# Tuning a nanobody against a PqqD family protein

The target, a PqqD family protein from an Actinomycetota bacterium: MSGQADRYRRMPLVEWTVSNNAVQLSPPTGKAVDLVGSAAVVWAVLEEPRTLAAVTREAFDLDPALDEYQVRTILESLVAQRVVARDAADGAGDVAV

The starting nanobody: QVQLVESGGGLVQTGDSLRLSCAASGRLFSIPIMGWFRQAPGKERELVAAIVLSDGSTYYADFAKGRFTISRDNAKNMLYLRMSSLKPEDTAVYYCAASREVYIISYNEDSYYWGQGTQVTVSS

This is the structural model for those sequences.
């Protein structure tokens, strides 16, 4: 392993509220999204930027039914909706010359 | 690869009830969320109601609360919208939608498979 794992973070300026047992996200441009069930948990854990492993660990503490596959799936959906960003880890390792 | 076919629209009077149906077919593997959207002339498509298929949880737009009920029949792959106390402002094309996203009710049209729509017209 020669670099850090990717980190996920909430996009800037996304406002959010809790209503009807969902977290409603309102990005500055584009359409709103409502996060239900386990997606709301993942959003809560992203109060700080975290790797997939860290998100999974923190989310499991809140919802023991979650596993890494489910968390990854949720994170990729949030990235697709442009409410979460995935910051690529810097590849610091040299490939052998 | 997912086909959605709406039916049950039509012309009704203010105060009437109407039930829309949506038959789903094709590759329905683990569709996480289904819902209904509507679009009135000159307006953007908006969510009416959604149901999370894994646990049956339902979500409604404010205008629909207390008047509309979303439900499903998994054995028949049917989604329903029962609309009561209809008003002229409910006039729209109603679309059945199936989500590509897990646990997310997106207002982005690109997040869904769509049916062809069924017209509901409510006269005074």
């Amino acid at each position: 392993m020669s670099g850090q794992a990717d980190r996920y973070r909430r996009m800037p300026l996304v406002e959010w509220t809790v209503s009807n047992n969902a977290v409603q996200l309102s990005p500055p441009t584009g359409k709103a999204v409502d996060l239900v069930g386990s997606a709301a948990v993942v959003w809560a854990v992203l109060e700080e930027p975290r790797t997939l492993a860290a998100v999974t660990r923190e989310a499991f503490d809140l919802d023991p039914a979650l596993d890494e596959y489910q968390v990854r799936t949720i994170l990729e959906s949030l990235v697709a909706q442009r409410v979460v960003a995935r910051d690529a880890a810097d590849g610091a390792g040299d490939v052998a010359v | 690869q997912v086909q959605l076919v709406e039916s049950g629209g039509g012309l009704v009077q203010t105060g009437d009830s109407l039930r829309l149906s949506c038959a789903a077919s094709g590759r329905l593997f683990s569709i996480p969320i289904m819902g209904w959207f509507r679009q009135a002339p000159g307006k953007e498509r908006e969510l009416v109601a959604a149901i999370v298929l894994s646990d049956g949880s339902t979500y409604y737009a404010d205008f629909a609360k207390g008047r509309f009920t979303i439900s499903r029949d998994n054995a028949k792959n049917m989604l329903y919208l029962r609309m009561s106390s209809l008003k002229p402002e409910d006039t729209a094309v109603y679309y059945c939608a199936a989500s590509r996203e897990v646990y997310i009710i997106s207002y982005n049209e690109d997040s869904y498979y769509w049916g062809q729509g069924t017209q509901v017209t409510v006269s005074s």

The site is a target strand, Val33 to Val36, with its flanking residues and a helix face running from Thr73 to Gln81. The binder's CDR3 loop lies along the strand, where its Tyr103, Ile105 and Tyr107 make backbone hydrogen bonds with target Val36, Asp34 and Ala32, respectively. Binder Ile104 tucks between strand and helix.

Numbering is sequential along each chain and follows no antibody scheme. Nothing here is measured: structures and outcomes alike are computed predictions.

## 1. S106N

Binder Ser106, in CDR3, hydrogen bonds to target Gln81. In the prediction, the S106N mutant looks like a step backward. It has no reliable pose, so I can only suspect that asparagine is too large here.

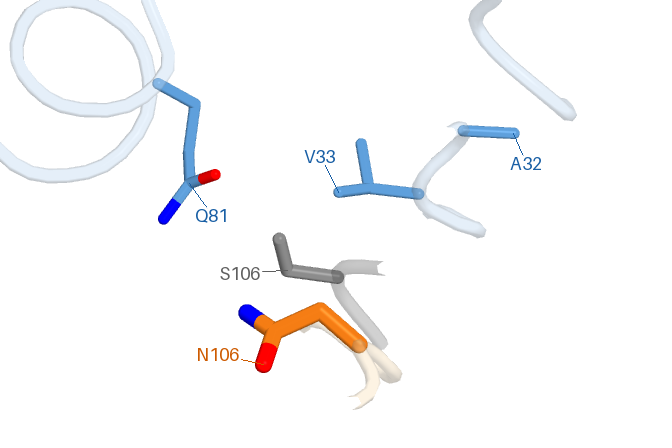
S106N near target Ala32, Val33 and Gln81, with the old side chain gray, the new one orange and the target blue. Each close-up shows one of several predicted models, with close polar atoms joined by dashes; only those that persist from model to model count as bonds in the text.

## 2. S106D

S106D puts an acid in place of that same serine, the partner of target Gln81. Binding drops, per the model. The pose is again uncertain, and either size or charge could be responsible.

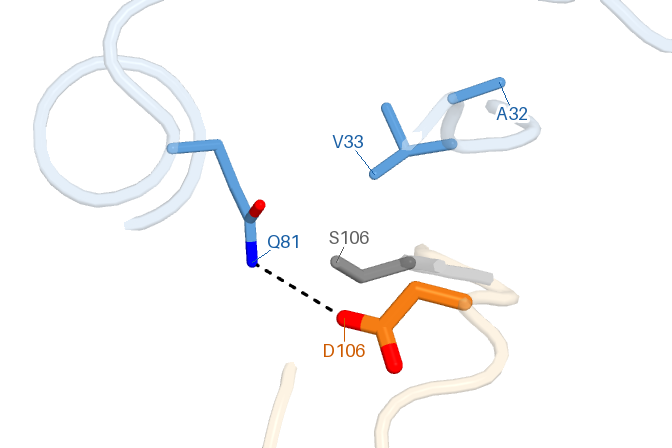
S106D beside target Ala32, Val33 and Gln81.

## 3. N108D

Binder Asn108, further along CDR3, only grazes target Lys31 and Gln81. Versus the starting design, the N108D variant is predicted to be about as good a binder. The aspartate settles against Lys31, a sensible charge pairing that brings no evident gain, and the mutation is not kept.

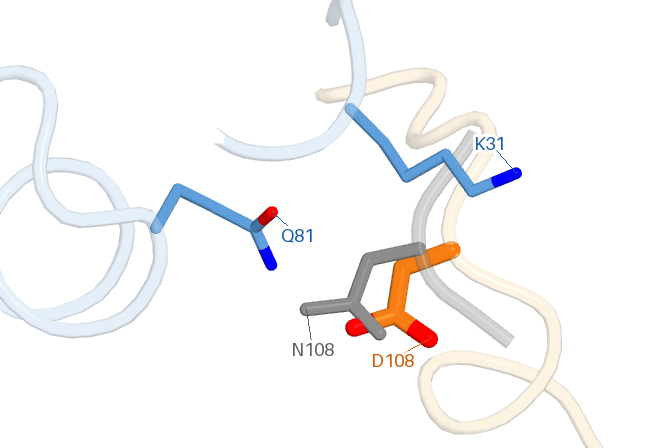
N108D with target Lys31 and Gln81.

## 4. I105V

Binder Ile105 pairs its backbone with that of target Asp34. After I105V, the predicted affinity is lower. No trustworthy pose emerges, and since valine offers the same backbone groups, that pairing alone cannot explain the loss.

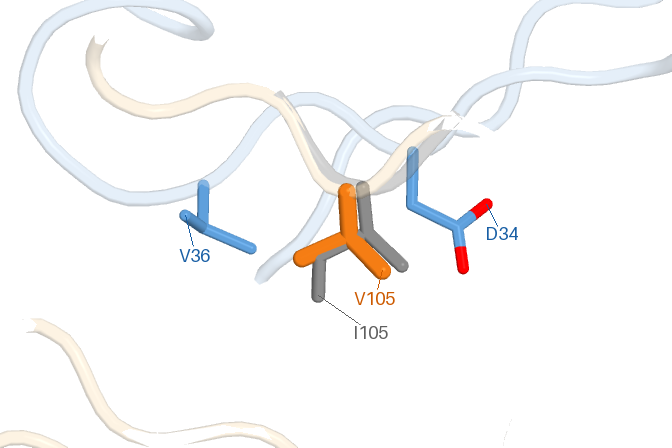
I105V next to target Asp34 and Val36.

## 5. S106L

S106L replaces the binder serine that bonds to target Gln81 with a hydrophobic residue. With it included, the binder is expected to underperform the starting design. Its placement is unresolved, but an amide, an acid and a hydrocarbon now fare alike, which points toward their shared excess of bulk over serine.

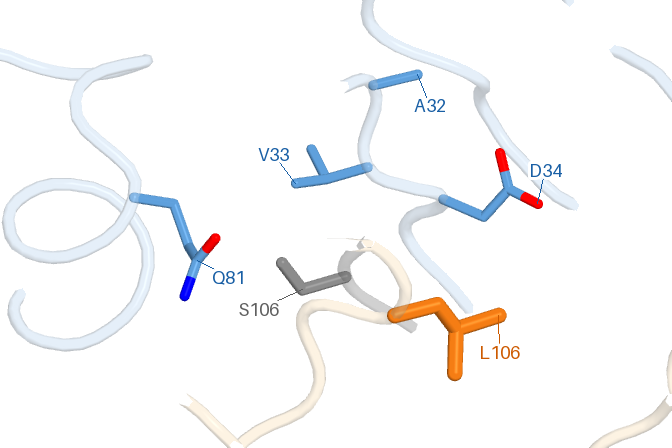
S106L laid onto the earlier design's pose, with target Ala32, Val33, Asp34 and Gln81.

## 6. Y103I

Besides its backbone bond, binder Tyr103 rests against target Val36, Ser38, Ala39 and Ile74. The Y103I form is modelled as performing on a par with the starting design. Isoleucine keeps the backbone bond and covers target Val36, Gly37 and Ala39, so a ring seems dispensable in this setting. Tyrosine stays.

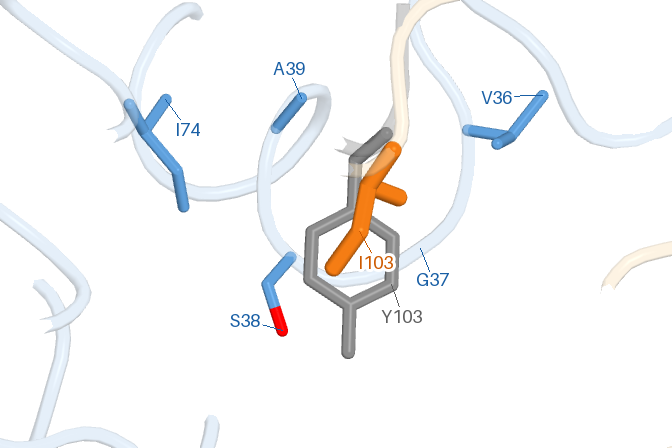
Y103I among target Val36, Gly37, Ser38, Ala39 and Ile74.

## 7. D110Y

Binder Asp110 sits in CDR3 without a lasting target contact. Honestly, the D110Y mutant looks like a wash in the model. Tyrosine finds no steady partner either, and it is not carried forward.

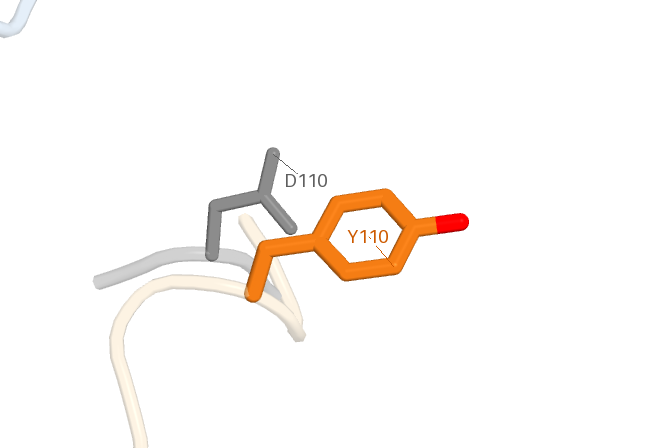
D110Y, with no target residue near enough to draw.

## 8. V102P

V102P changes the CDR3 valine that leans on target Thr73. Predicted binding rises, and this candidate becomes the best design so far. Proline keeps the Thr73 contact, while binder Tyr103 loses packing against target Val36, Ser38 and Ala39. The contacts therefore don't explain the gain. Proline restricts the backbone, and my guess is that it holds the loop in a shape suited to strand pairing.

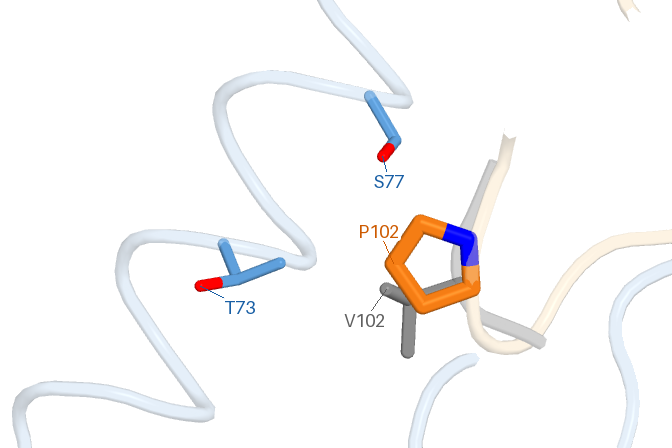
V102P beside target Thr73 and Ser77.

## 9. S106N

With binder Pro102 in place, S106N again alters the serine bonded to target Gln81. Versus the best design so far, this variant is predicted to be much the weaker binder. It has no dependable pose, and the proline apparently does nothing to make asparagine acceptable.

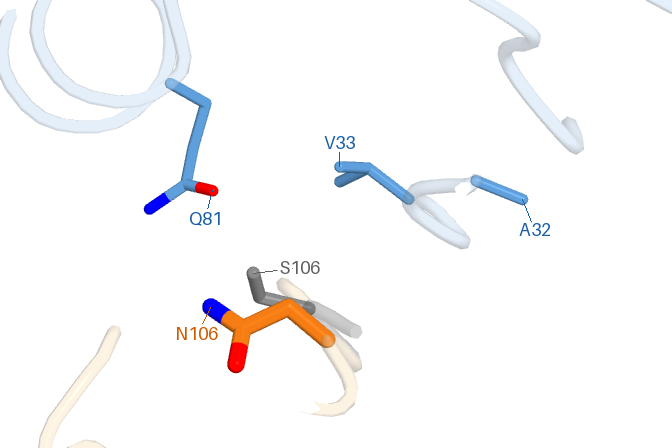
S106N with target Ala32, Val33 and Gln81.

## 10. D110Y

Binder Asp110 still has no steady partner in the proline design. After D110Y, the computed affinity is lower. The tyrosine makes no stable contact, but other binder residues adjust: Tyr103 gains target Ala39, Ile104 trades target Gln81 for Leu35 and Ser77, and Tyr107 stops packing against target Asp34. Since this mutation was neutral earlier, its cost may be indirect and depend on the surrounding loop.

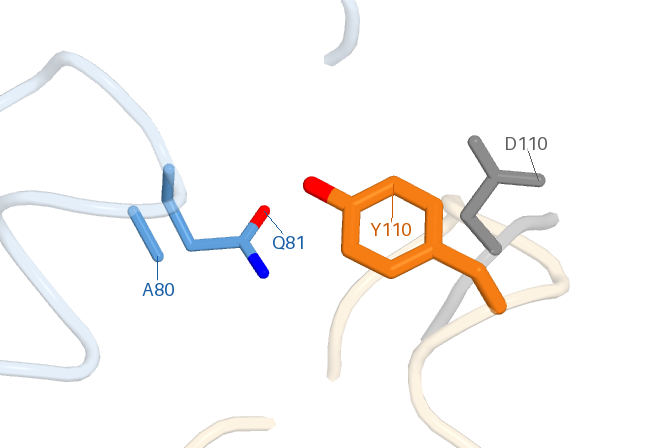
D110Y near target Ala80 and Gln81.

## 11. P32K

Binder Pro32 lies in CDR1 and has no persistent contact with the target. With P32K included, the binder is expected to outbind the best design so far, and the mutation is kept. Lysine makes no steady contact either. Elsewhere, binder Glu101 moves its hydrogen bond from target Ser77 to Gln81 and packs against both, while binder Tyr59 and Ile104 lose contact with target Ala22 and Gln81, respectively. The benefit could come from CDR1 influencing how CDR3 sits.

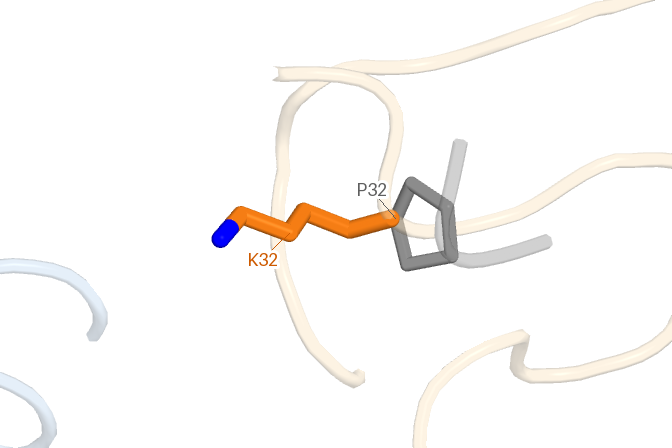
P32K, with no target residue close enough to show.

## 12. Y103F

Binder Tyr103 now lies over target Val36, Gly37, Ser38 and Ala39, still backbone bonded to Val36. The Y103F form performs better in the prediction and becomes the best design so far. Phenylalanine makes the same contacts, so they offer no explanation. Perhaps this patch of small, mostly nonpolar residues has no use for a hydroxyl, which would also fit its tolerance of isoleucine.

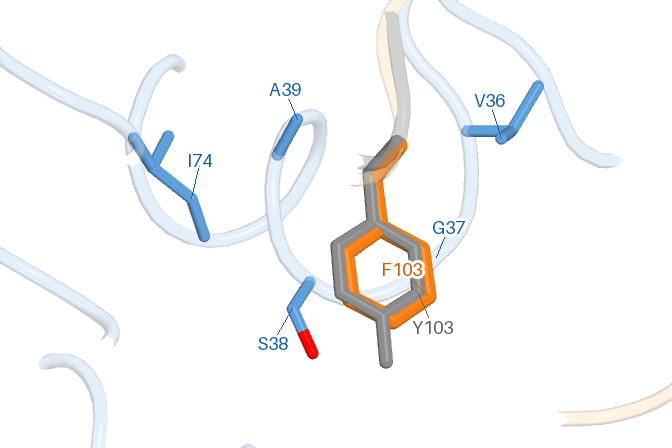
Y103F among target Val36, Gly37, Ser38, Ala39 and Ile74.

## 13. I105V

I105V trims a methyl group from the binder residue paired with target Asp34. This mutant looks like a large step backward in the model. The pose shifts, and valine loses the backbone bond, lying against target Leu35 and Ser77 instead. Binder Glu101 and Pro102 lose helix contacts, while binder Leu47 reaches target Asp34 and binder Tyr59 reaches target Ala22 and Gln24. I infer that the full isoleucine helps keep the paired strands aligned.

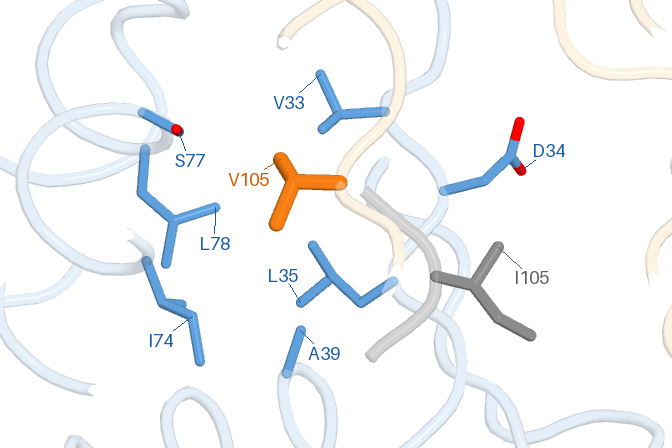
I105V with the old binder laid onto the new pose, near target residues including Asp34, Leu35 and Ser77.

## 14. S106N

S106N now enters the design carrying Lys32, Pro102 and Phe103, whose serine still bonds to target Gln81. Binding drops sharply, per the model. Here there is a pose to inspect, and asparagine keeps the Gln81 bond. Although binder Phe103 gains target Ile74, binder Glu101 and Tyr107 lose packing against target Ser77 and Ala32, and binder Asn108 loses its bond to the target Lys31 backbone. A larger residue probably displaces its neighbors, consistent with aspartate and leucine too.

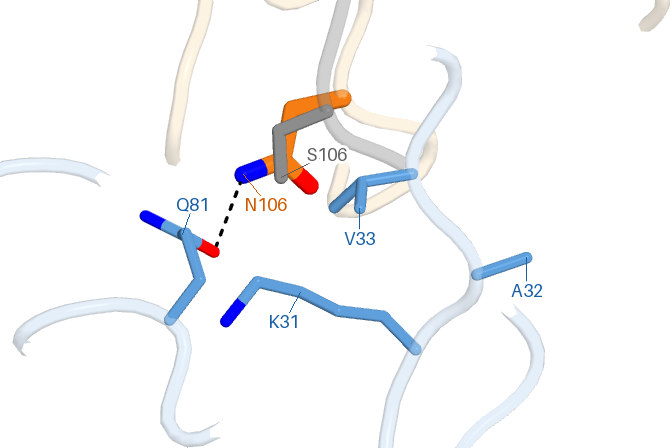
S106N beside target Lys31, Ala32, Val33 and Gln81.

## 15. N108S

By now binder Asn108 rests on target Lys31 and hydrogen bonds to its backbone and to target Gln81. Versus the best design so far, the N108S variant is predicted to be the weaker binder. Serine still touches Lys31 but makes neither bond, probably because it is too short to bridge them.

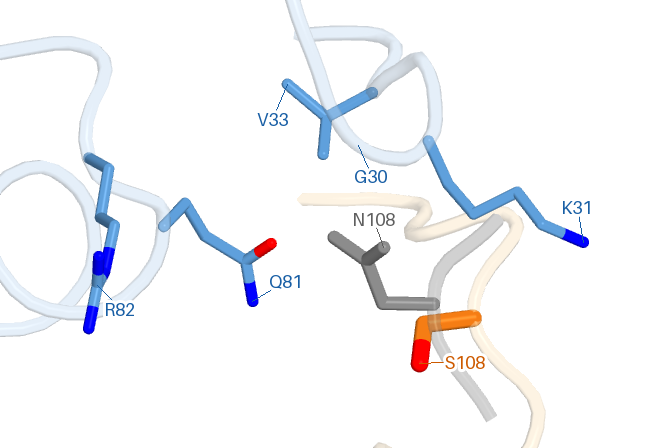
N108S with target Gly30, Lys31, Val33, Gln81 and Arg82.

## 16. E101D

Binder Glu101, in CDR3, lies across target Ser77 and bonds to Gln81. After E101D, the modelled affinity is far lower. Aspartate bonds to Ser77 instead. Binder Pro102 loses target Thr73, and binder Phe103 loses packing against target Val36 and Gly37, although binder Tyr59 gains target Ala22. With the charge unchanged, reach seems to be what matters.

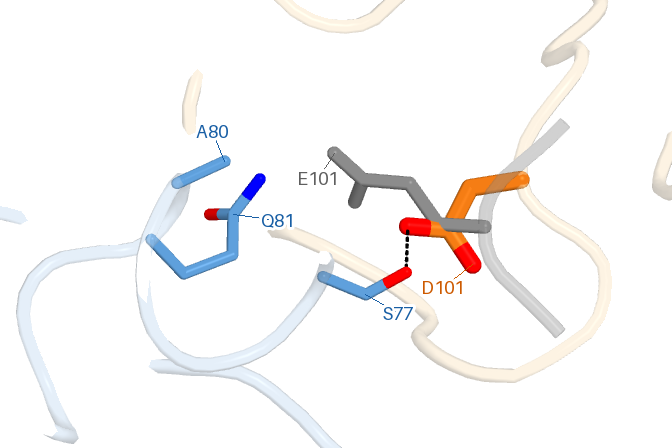
E101D near target Ser77, Ala80 and Gln81.

## 17. P102V

P102V restores the original valine where the binder's proline touches target Thr73. With this reversion, the binder is expected to fall far short of the best design so far. Valine touches both Thr73 and target Ile74, so wider contact is no guarantee of a better design. The result supports the idea that proline contributes through backbone shape.

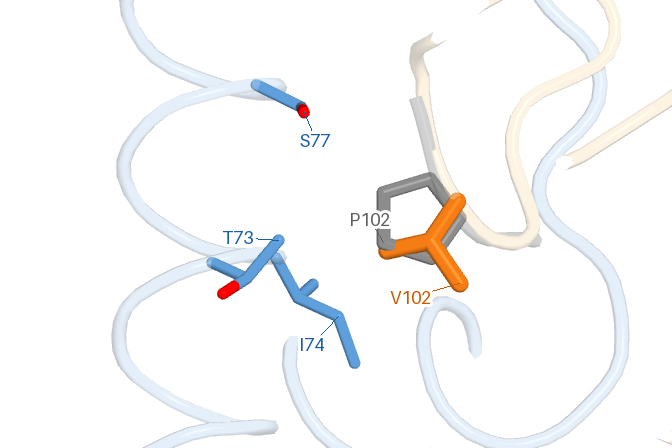
P102V beside target Thr73, Ile74 and Ser77.

## 18. Y59M

Binder Tyr59, in CDR2, sits against target Val36. The Y59M form is predicted to perform far worse than the best design so far. Methionine touches target Ala22, Asp34 and Val36, while binder Phe103 exchanges target Gly37 for Ile74. These contacts don't account for the loss, though a rigid ring may brace the strand better than a flexible chain.

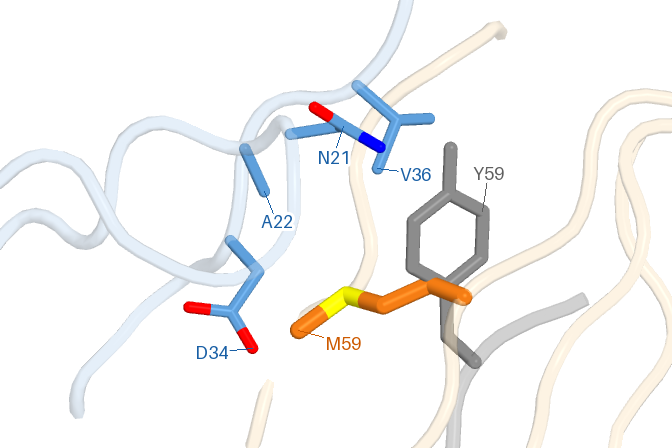
Y59M with target Asn21, Ala22, Asp34 and Val36.

## The resulting design and what the target wants

The best design overall is candidate 12, which carries P32K, V102P and Y103F. It is predicted to bind far better than the start, with a confidently modelled interface.

Its sequence: QVQLVESGGGLVQTGDSLRLSCAASGRLFSIKIMGWFRQAPGKERELVAAIVLSDGSTYYADFAKGRFTISRDNAKNMLYLRMSSLKPEDTAVYYCAASREPFIISYNEDSYYWGQGTQVTVSS

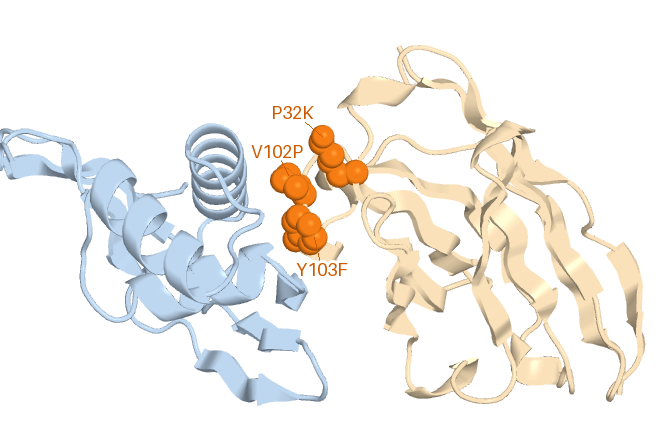
The whole final complex, target pale blue and binder pale orange, with side chains that differ from the start as orange spheres.

The predictions favor a CDR3 that pairs with the target strand through the backbones of binder residues 103, 105 and 107, with hydrophobic Ile104 against target Leu35, Ser77 and Leu78. Within that loop they prefer proline at 102, phenylalanine at 103 and isoleucine at 105. Around target Gln81 they favor polar binder side chains of particular lengths: a long glutamate at 101, a small serine at 106 and a bridging asparagine at 108.

Outside CDR3, the binder does better with an aromatic Tyr59 on target Val36 and, apparently indirectly, with Lys32. Binder Glu44 forms a salt bridge with target Lys31, and binder Ser111 bonds to target Gln81, but these, like binder Ile104 and Tyr107, are never varied.

The predictions argue against enlarging binder residue 106, shortening 101, 105 or 108, returning 102 to valine, or putting methionine at 59 or tyrosine at 110. At this site, preserving loop shape and side chain reach appears to matter more than adding contacts.